The binder covered a β-sheet face of the cold-shock DNA-binding protein from Desulfovibrionaceae, where a tryptophan and several phenylalanines lay exposed within a rim of polar side chains and loops.

Target sequence: MRYKGEVTWFNEQKGFGFISGEDGKDVFVHYTEIVRDGFQTLEPGERVTYGLTDEDTGPKAVEVRPEEEARVSTLL

Starting minibinder, 74 residues: PPISKGAIIMIDYIKEQGGEFTEEDVRSMRETLDYLQRRIDEARAAGDEAATRRLRNIYEDFENILREVLEAMQ

A model of the two together, with the target as the first chain:
């Protein structure tokens, strides 16, 4: 199941952060789950898609993909 | 008792690396809370009770995370 959300906070030096899901849940993300061509980092306010795990400790984001990178519309 | 599962995961991760949170981390997290508060205020003004409740839950979860970070820095 794929979810959509917005990155609320991400610490690039420590490699983790949180996503505010459109379903209203705050989800932990570790940098190793970020799927993109560049550095495995996220920016606050960045829109992403992700899967959730069925962990006993609570849901974690998996296969986090930034929508902005997939829809390149910046300076180019 | 409501302990943020996200805070537990994050604290365990930091302990495994031997690292510590910094004042810059705290400042960044406080800015996130300010942002969430503005979104809560907007949803309430629009009469969107579902969005208001959702955003309030996110805010409280993140506020608990920040409190755990601050305690870990003491």
């Amino acid at each position: 199941m794929r979810y959509k959300g917005e990155v609320t906070w991400f610490n690039e030096q420590k490699g983790f952060g949180f996503i505010s899901g459109e379903d209203g849940k705050d989800v932990f993300v570790h940098y190793t789950e970020i799927v993109r061509d560049g550095f495995q980092t996220l920016e606050p306010g960045e829109r992403v898609t992700y899967g959730l795990t069925d962990e006993d400790t609570g849901p974690k984001a998996v296969e986090v993909r930034p929508e902005e990178e997939a829809r390149v519309s910046t300076l180019l | 008792p409501p302990i943020s599962k996200g805070a537990i995961i994050m604290i365990d991760y930091i302990k495994e690396q031997g690292g510590e949170f910094t004042e810059e981390d705290v400042r960044s997290m406080r800015e996130t809370l300010d942002y969430l508060q503005r979104r809560i205020d907007e949803a309430r003004a629009a009469g969107d009770e579902a969005a208001t409740r959702r955003l309030r839950n996110i805010y409280e979860d993140f506020e608990n995370i920040l409190r755990e970070v601050l305690e870990a820095m003491q």

All structures and binding outcomes were computed, not measured in the laboratory.

At the start, binder helix 1 laid Ile9, Met10, Tyr13 and Ile14 over the patch around target Phe16, Phe18 and Phe28. Helix 2 brought Ser28 and Met29 to target Trp9, while helix 3 set Ile58, Phe62 and Ile65 against target Ser20, Trp9 and Phe18, respectively. Every swap was made in the binder, and each design was built from and compared with the parent sequence, meaning the best design up to that point.

## Design 1

The predicted verdict on Arg39→Met/Ile58→Val was worse binding. Arg39 in helix 2 had grazed target Glu6, and Ile58 in helix 3 had rested on target Ser20. The variant could not be placed reliably on the target, and the effects of removing a charge and shortening a side chain could not be separated.

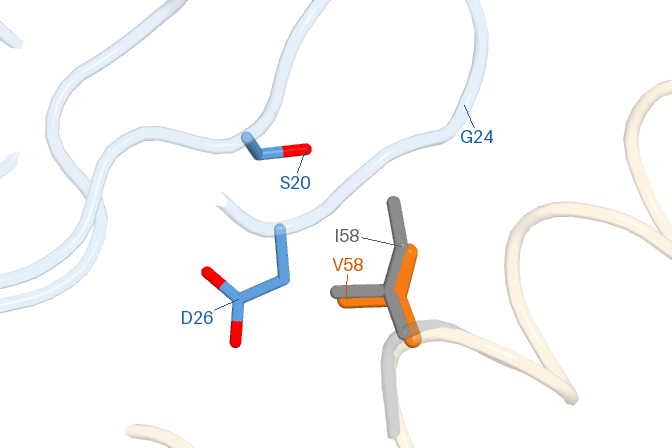
Ile58→Val, overlaid on the parent's pose near target Ser20, Gly24 and Asp26, with the old side chain gray, the new one orange and target residues blue. Throughout, dashed lines are the polar contacts of just the one model drawn; some don't hold up in repeat predictions, and the text doesn't count them.

## Design 2

The computed consequence of Met29→Ile was weakened binding. Met29 in helix 2 had lain against target Trp9, and with isoleucine no dependable binding arrangement emerged. Both residues are hydrophobic, so methionine's length and flexibility may have suited the indole ring better than a shorter, β-branched chain.

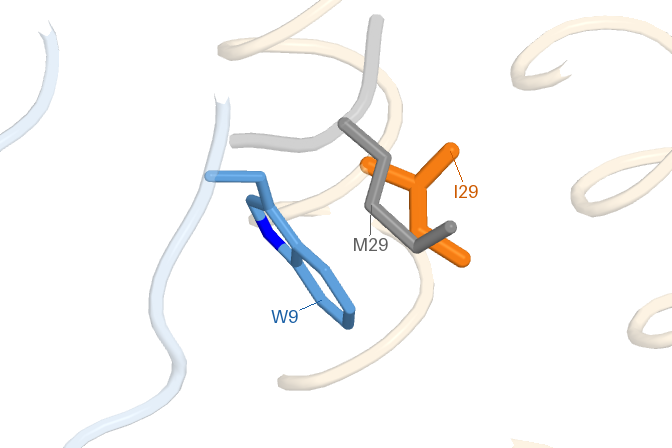
Met29→Ile beside target Trp9.

## Design 3

The verdict on Gly6→Ala/Asp61→Asn was greatly improved predicted binding. Gly6 in helix 1 had only skimmed target Phe18 and Phe28, whereas alanine nestled against Phe18, Asp26 and Val27. In helix 3, Asp61 had brushed target Asp26, and asparagine lightly met both Gly24 and Asp26. The added methyl group may have filled a gap and steadied the helix, and the amide may have relieved repulsion between acids. Both swaps entered the parent sequence, sharing the credit.

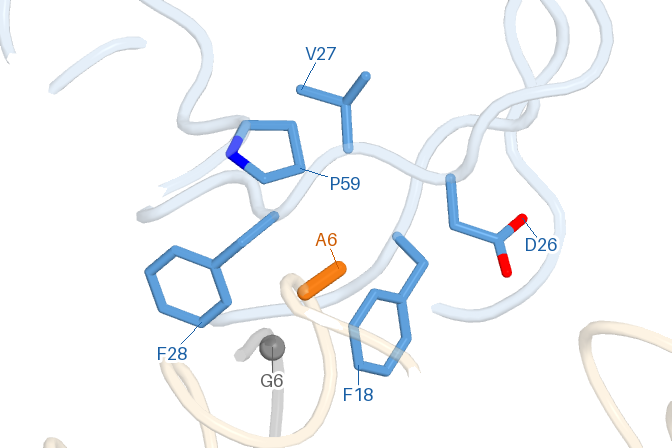
Gly6→Ala among target Phe18, Asp26, Val27, Phe28 and Pro59.

## Design 4

Against the parent sequence, Met29→Gln/Asn57→Asp was predicted to lose heavily on binding. Met29 had leaned on target Trp9, and Asn57 in helix 3 had hydrogen-bonded to the backbone of target Gly24. The variant's placement was uncertain. Glutamine is more polar than methionine and aspartate lacks asparagine's hydrogen-bond donor, so either swap could have contributed.

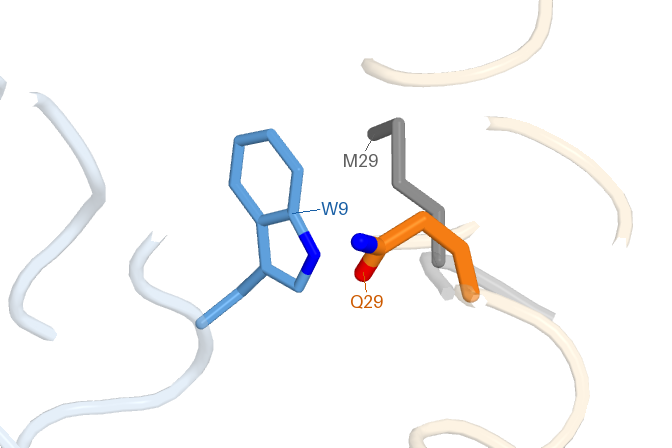
Met29→Gln, overlaid on the parent's pose at target Trp9.

## Design 5

For Ser4→Glu/Ala6→Gly, the modelled binding verdict was worse. Ser4, in the loop before helix 1, had a faint contact with target Asp26, while glutamate found no lasting partner. Glycine traded alanine's fit against target Phe18, Asp26 and Val27 for glancing contact with Phe18 and Phe28. This was consistent with a useful methyl group at position 6, without isolating it.

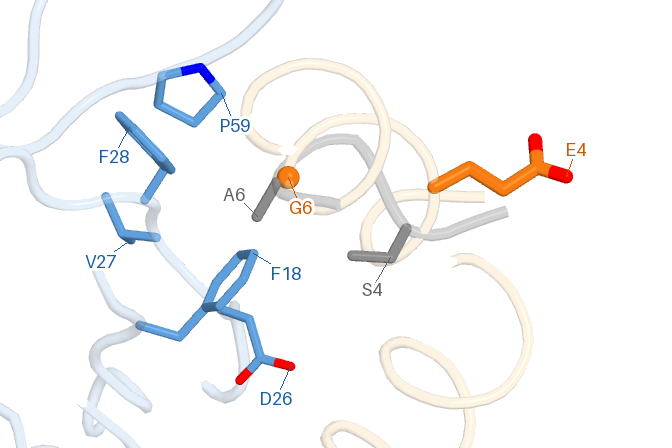
Ser4→Glu/Ala6→Gly near target Phe18, Asp26, Val27, Phe28 and Pro59.

## Design 6

The expected consequence of Ile65→Trp was much weaker binding. Ile65 in helix 3 had sat against target Phe18 and Asp26, and tryptophan kept Phe18 but exchanged Asp26 for Trp9. Binder Ser4 also gained a hydrogen bond to target Asp26, and binder Met10 reached target Gly17. These contacts did not explain so large a loss, though the bulky ring may have disturbed the fit.

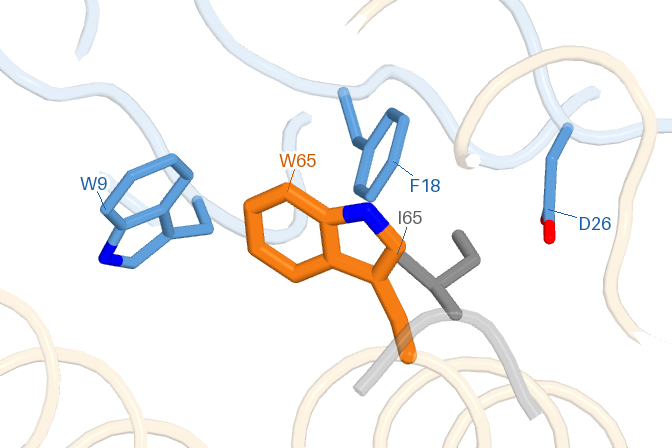
Ile65→Trp with target Trp9, Phe18 and Asp26.

## Design 7

The computed verdict on Lys5→Glu/Glu42→Arg was improved binding. Position 5 in helix 1 lay against target Pro59 before and after, and position 42 in helix 2 had no persistent target contact in either form. Elsewhere, binder Arg54 gained a salt bridge to target Glu6. The charge reversals may have acted indirectly, through longer-range electrostatics. Both were carried forward.

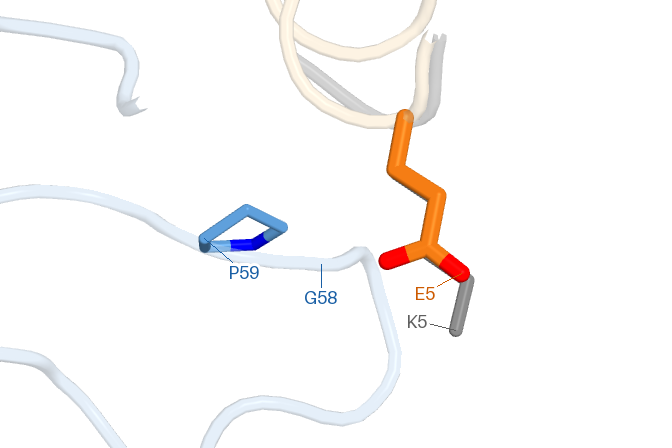
Lys5→Glu beside target Gly58 and Pro59.

## Design 8

Against the parent sequence, Met29→Glu lost by a wide margin in predicted binding. Methionine had covered part of target Trp9, whereas the glutamate variant had no trustworthy position on the target. Burying a carboxylate against an aromatic ring is generally costly, which suggested that this site needed nonpolar character as well as a suitable shape.

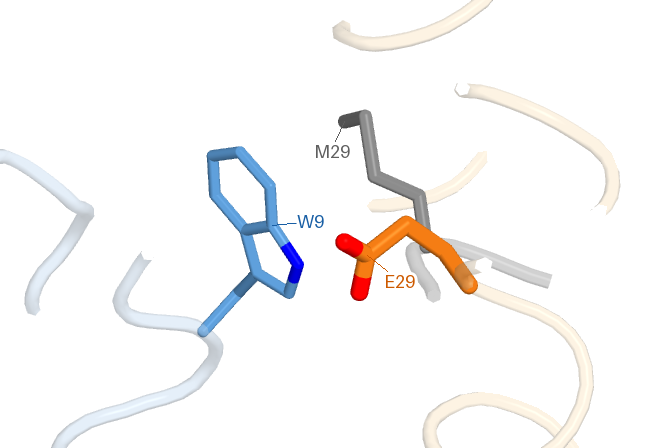
Met29→Glu, overlaid on the parent's pose beside target Trp9.

## Design 9

For Met29→Gly/Asn61→Val, the predicted binding verdict was far worse. Glycine removed the side chain that had met target Trp9. Valine removed the amide of Asn61, a residue that had hydrogen-bonded to the backbone of target Gly24 and rested on Asp26. No reliable complex was obtained, and either loss, or the poorer helix-forming tendency of glycine, might have mattered.

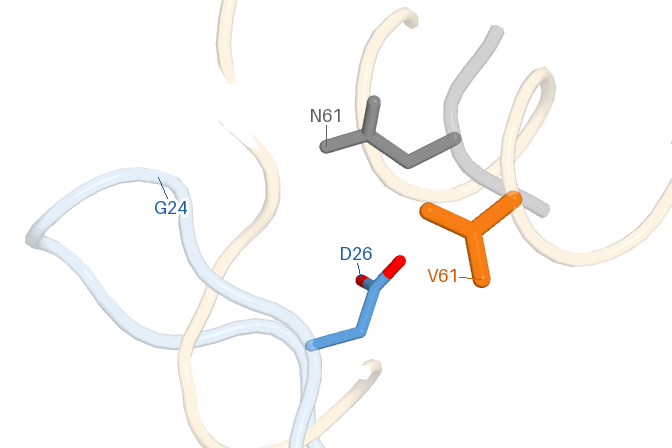
Asn61→Val, overlaid on the parent's pose near target Gly24 and Asp26.

## Design 10

The modelled consequence of Tyr13→Leu was strengthened binding. Tyr13 in helix 1 had contacted target Phe16, Phe28 and His30, with a hydrogen bond to the histidine, and leucine retained only Phe16. However, binder Ala6 now reached target Phe28, and binder Thr32 gained a hydrogen bond to the backbone of target Thr8. Giving up the tyrosine's polar contact may have let the helices settle more favorably. Leu13 joined the parent sequence.

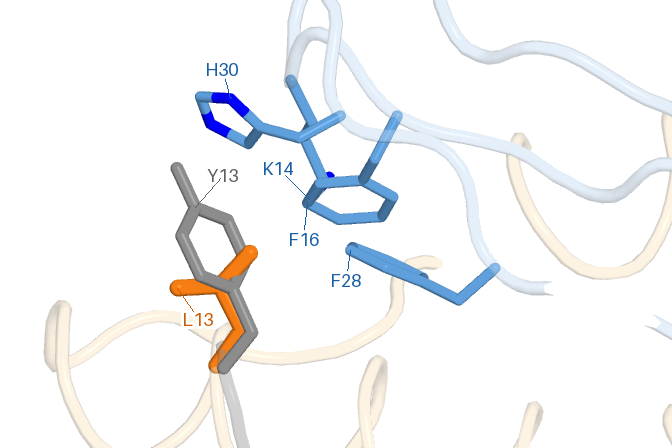
Tyr13→Leu among target Lys14, Phe16, Phe28 and His30.

## Design 11

The verdict on Ile9→His/Leu13→Phe was sharply reduced predicted binding. Ile9 in helix 1 had fitted against target Phe28, Gly58 and Pro59, but histidine met only Thr57. Position 13 shifted from target Phe16 to Phe28 and His30. Binder Phe21 gained target Phe16, while binder Ala6, Met10 and Ile14 lost target Phe28, Trp9 and Lys14, respectively. A polar ring at position 9 may have unseated helix 1, although the swaps were not separated here.

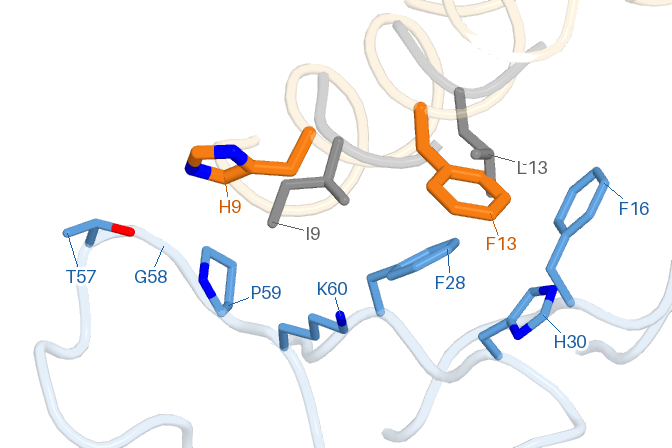
Ile9→His/Leu13→Phe with target Phe16, Phe28, His30 and the loop from Thr57 to Lys60.

## Design 12

Against the parent sequence, Glu5→Lys/Arg39→Lys was expected to lose badly on binding. Glu5 had rested on target Pro59, whereas lysine only brushed Thr57 and Pro59. Position 39 formed a salt bridge with target Glu6 in both forms, and contact with target Asp26 passed from binder Ile65 to Asn61. A positive charge near the loop bearing target Lys60, or a less effective salt bridge, could have been responsible.

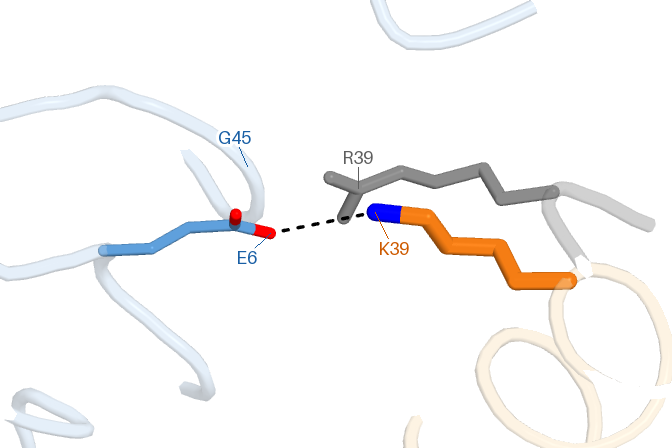
Arg39→Lys near target Glu6 and Gly45.

## Design 13

For Met10→Ala, the computed binding verdict was an improvement. Met10 in helix 1 had contacted target Trp9, Phe16, Phe18 and Phe28, and alanine kept the phenylalanines. Binder Leu13 moved from target Phe16 to Phe28, binder Phe21 took up Phe16, and binder Asp25 came against target Trp9. A small, helix-favoring residue may have let its neighbors approach the aromatic face more easily. Ala10 was carried forward.

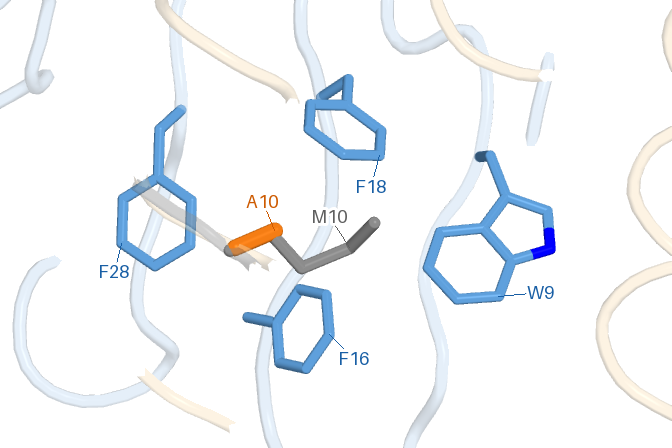
Met10→Ala among target Trp9, Phe16, Phe18 and Phe28.

## Design 14

The predicted consequence of Leu13→Phe was roughly preserved binding. Leucine had met target Phe28, and phenylalanine spread across Phe16, Phe28 and His30, but binder Ala6 lost its contact with Phe28. These changes may have offset each other. Tolerance of this ring hinted that tyrosine's drawback had been its hydroxyl, though position 10 had changed in between. The parent sequence kept leucine.

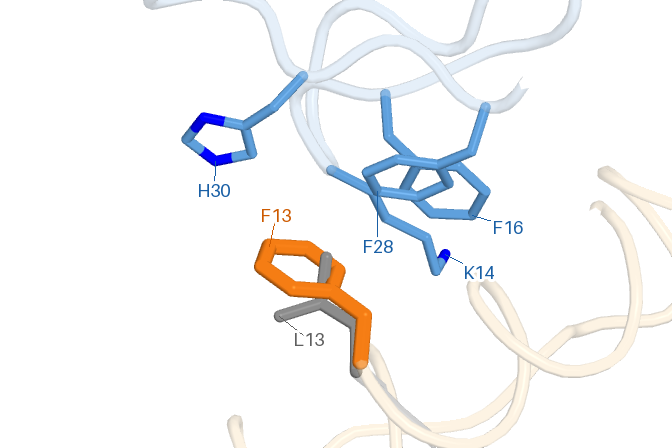
Leu13→Phe among target Lys14, Phe16, Phe28 and His30.

## Design 15

The modelled verdict on Thr32→Tyr/Asn57→His was reduced binding. Thr32 in helix 2 had touched target Thr8 and hydrogen-bonded to its backbone, while tyrosine lay against Thr8 and Pro44 without that bond. Histidine turned Asn57's marginal contact with target Gly24 into close contact and a backbone hydrogen bond, and binder Asn61 gained target Asp26. Losing the threonine's bond may have outweighed these additions, but neither swap was tested alone.

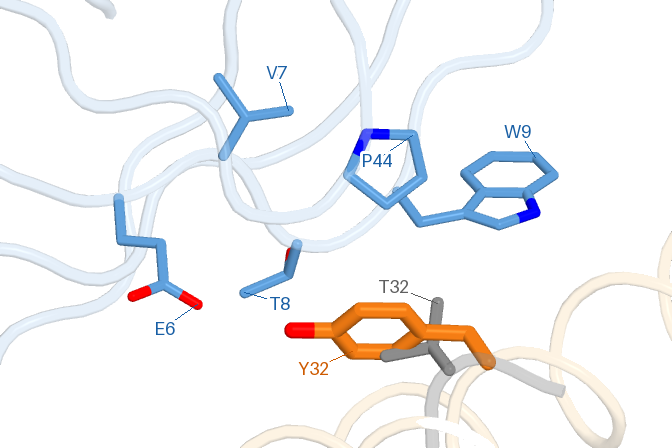
Thr32→Tyr near target Glu6, Val7, Thr8, Trp9 and Pro44.

## Design 16

Against the parent sequence, Ile9→Thr/Asn61→Lys was predicted to lose on binding. Ile9 had spanned target Phe28, Gly58, Pro59 and Lys60, of which threonine kept Phe28 and Lys60. Lysine at position 61 preserved the hydrogen bond to the target's Gly24 backbone and lay along Gly24 and Asp26, while binder Leu13 regained target Phe16. Thinner coverage of the loop was a plausible cause, although a cost from lysine could not be excluded.

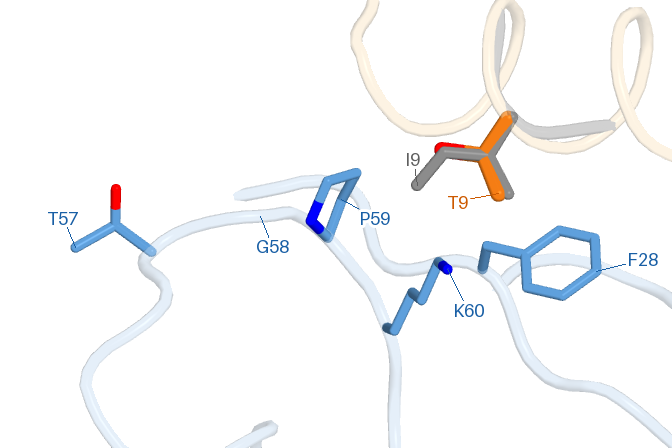
Ile9→Thr with target Phe28, Thr57, Gly58, Pro59 and Lys60.

## The overall best and the target's preferences

Design 13 ranked highest, with far better predicted binding than the start. It carried Lys5→Glu/Gly6→Ala/Met10→Ala/Tyr13→Leu/Glu42→Arg/Asp61→Asn.

Final sequence: PPISEAAIIAIDLIKEQGGEFTEEDVRSMRETLDYLQRRIDRARAAGDEAATRRLRNIYENFENILREVLEAMQ

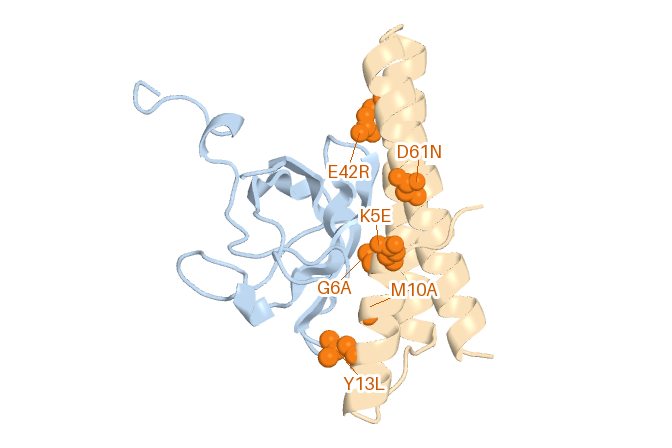
The whole final complex, with the target pale blue, the binder pale orange and side chains that differ from the start as orange spheres.

The predictions favored small residues where helix 1 crossed the target's phenylalanines, namely alanine at binder position 10 and, on evidence from paired swaps, at position 6. Larger hydrophobic residues surrounded them: Ile9 between target Phe28 and the Gly58–Lys60 loop, leucine or phenylalanine at position 13, and Ile65 on target Phe18. Binder Met29 and Phe62 met target Trp9, and every design that replaced Met29 ranked lower.

At the rim, the favored design hydrogen-bonded binder Thr32 and Asn61 to the backbones of target Thr8 and Gly24, paired binder Arg39 with target Glu6, and set binder Glu5 by target Pro59, although none of these was varied alone. Binder Asp25 and Ser28 supplied further polar contacts around target Trp9, Asn11 and Lys14 and, like Phe62, went untested.

The predictions argued against β-branching or negative charge at binder position 29, tryptophan at 65 and, less directly, polar residues at 9 or tyrosine at 32. Overall they favored a close fit across the aromatic face over extra contacts from any one large side chain.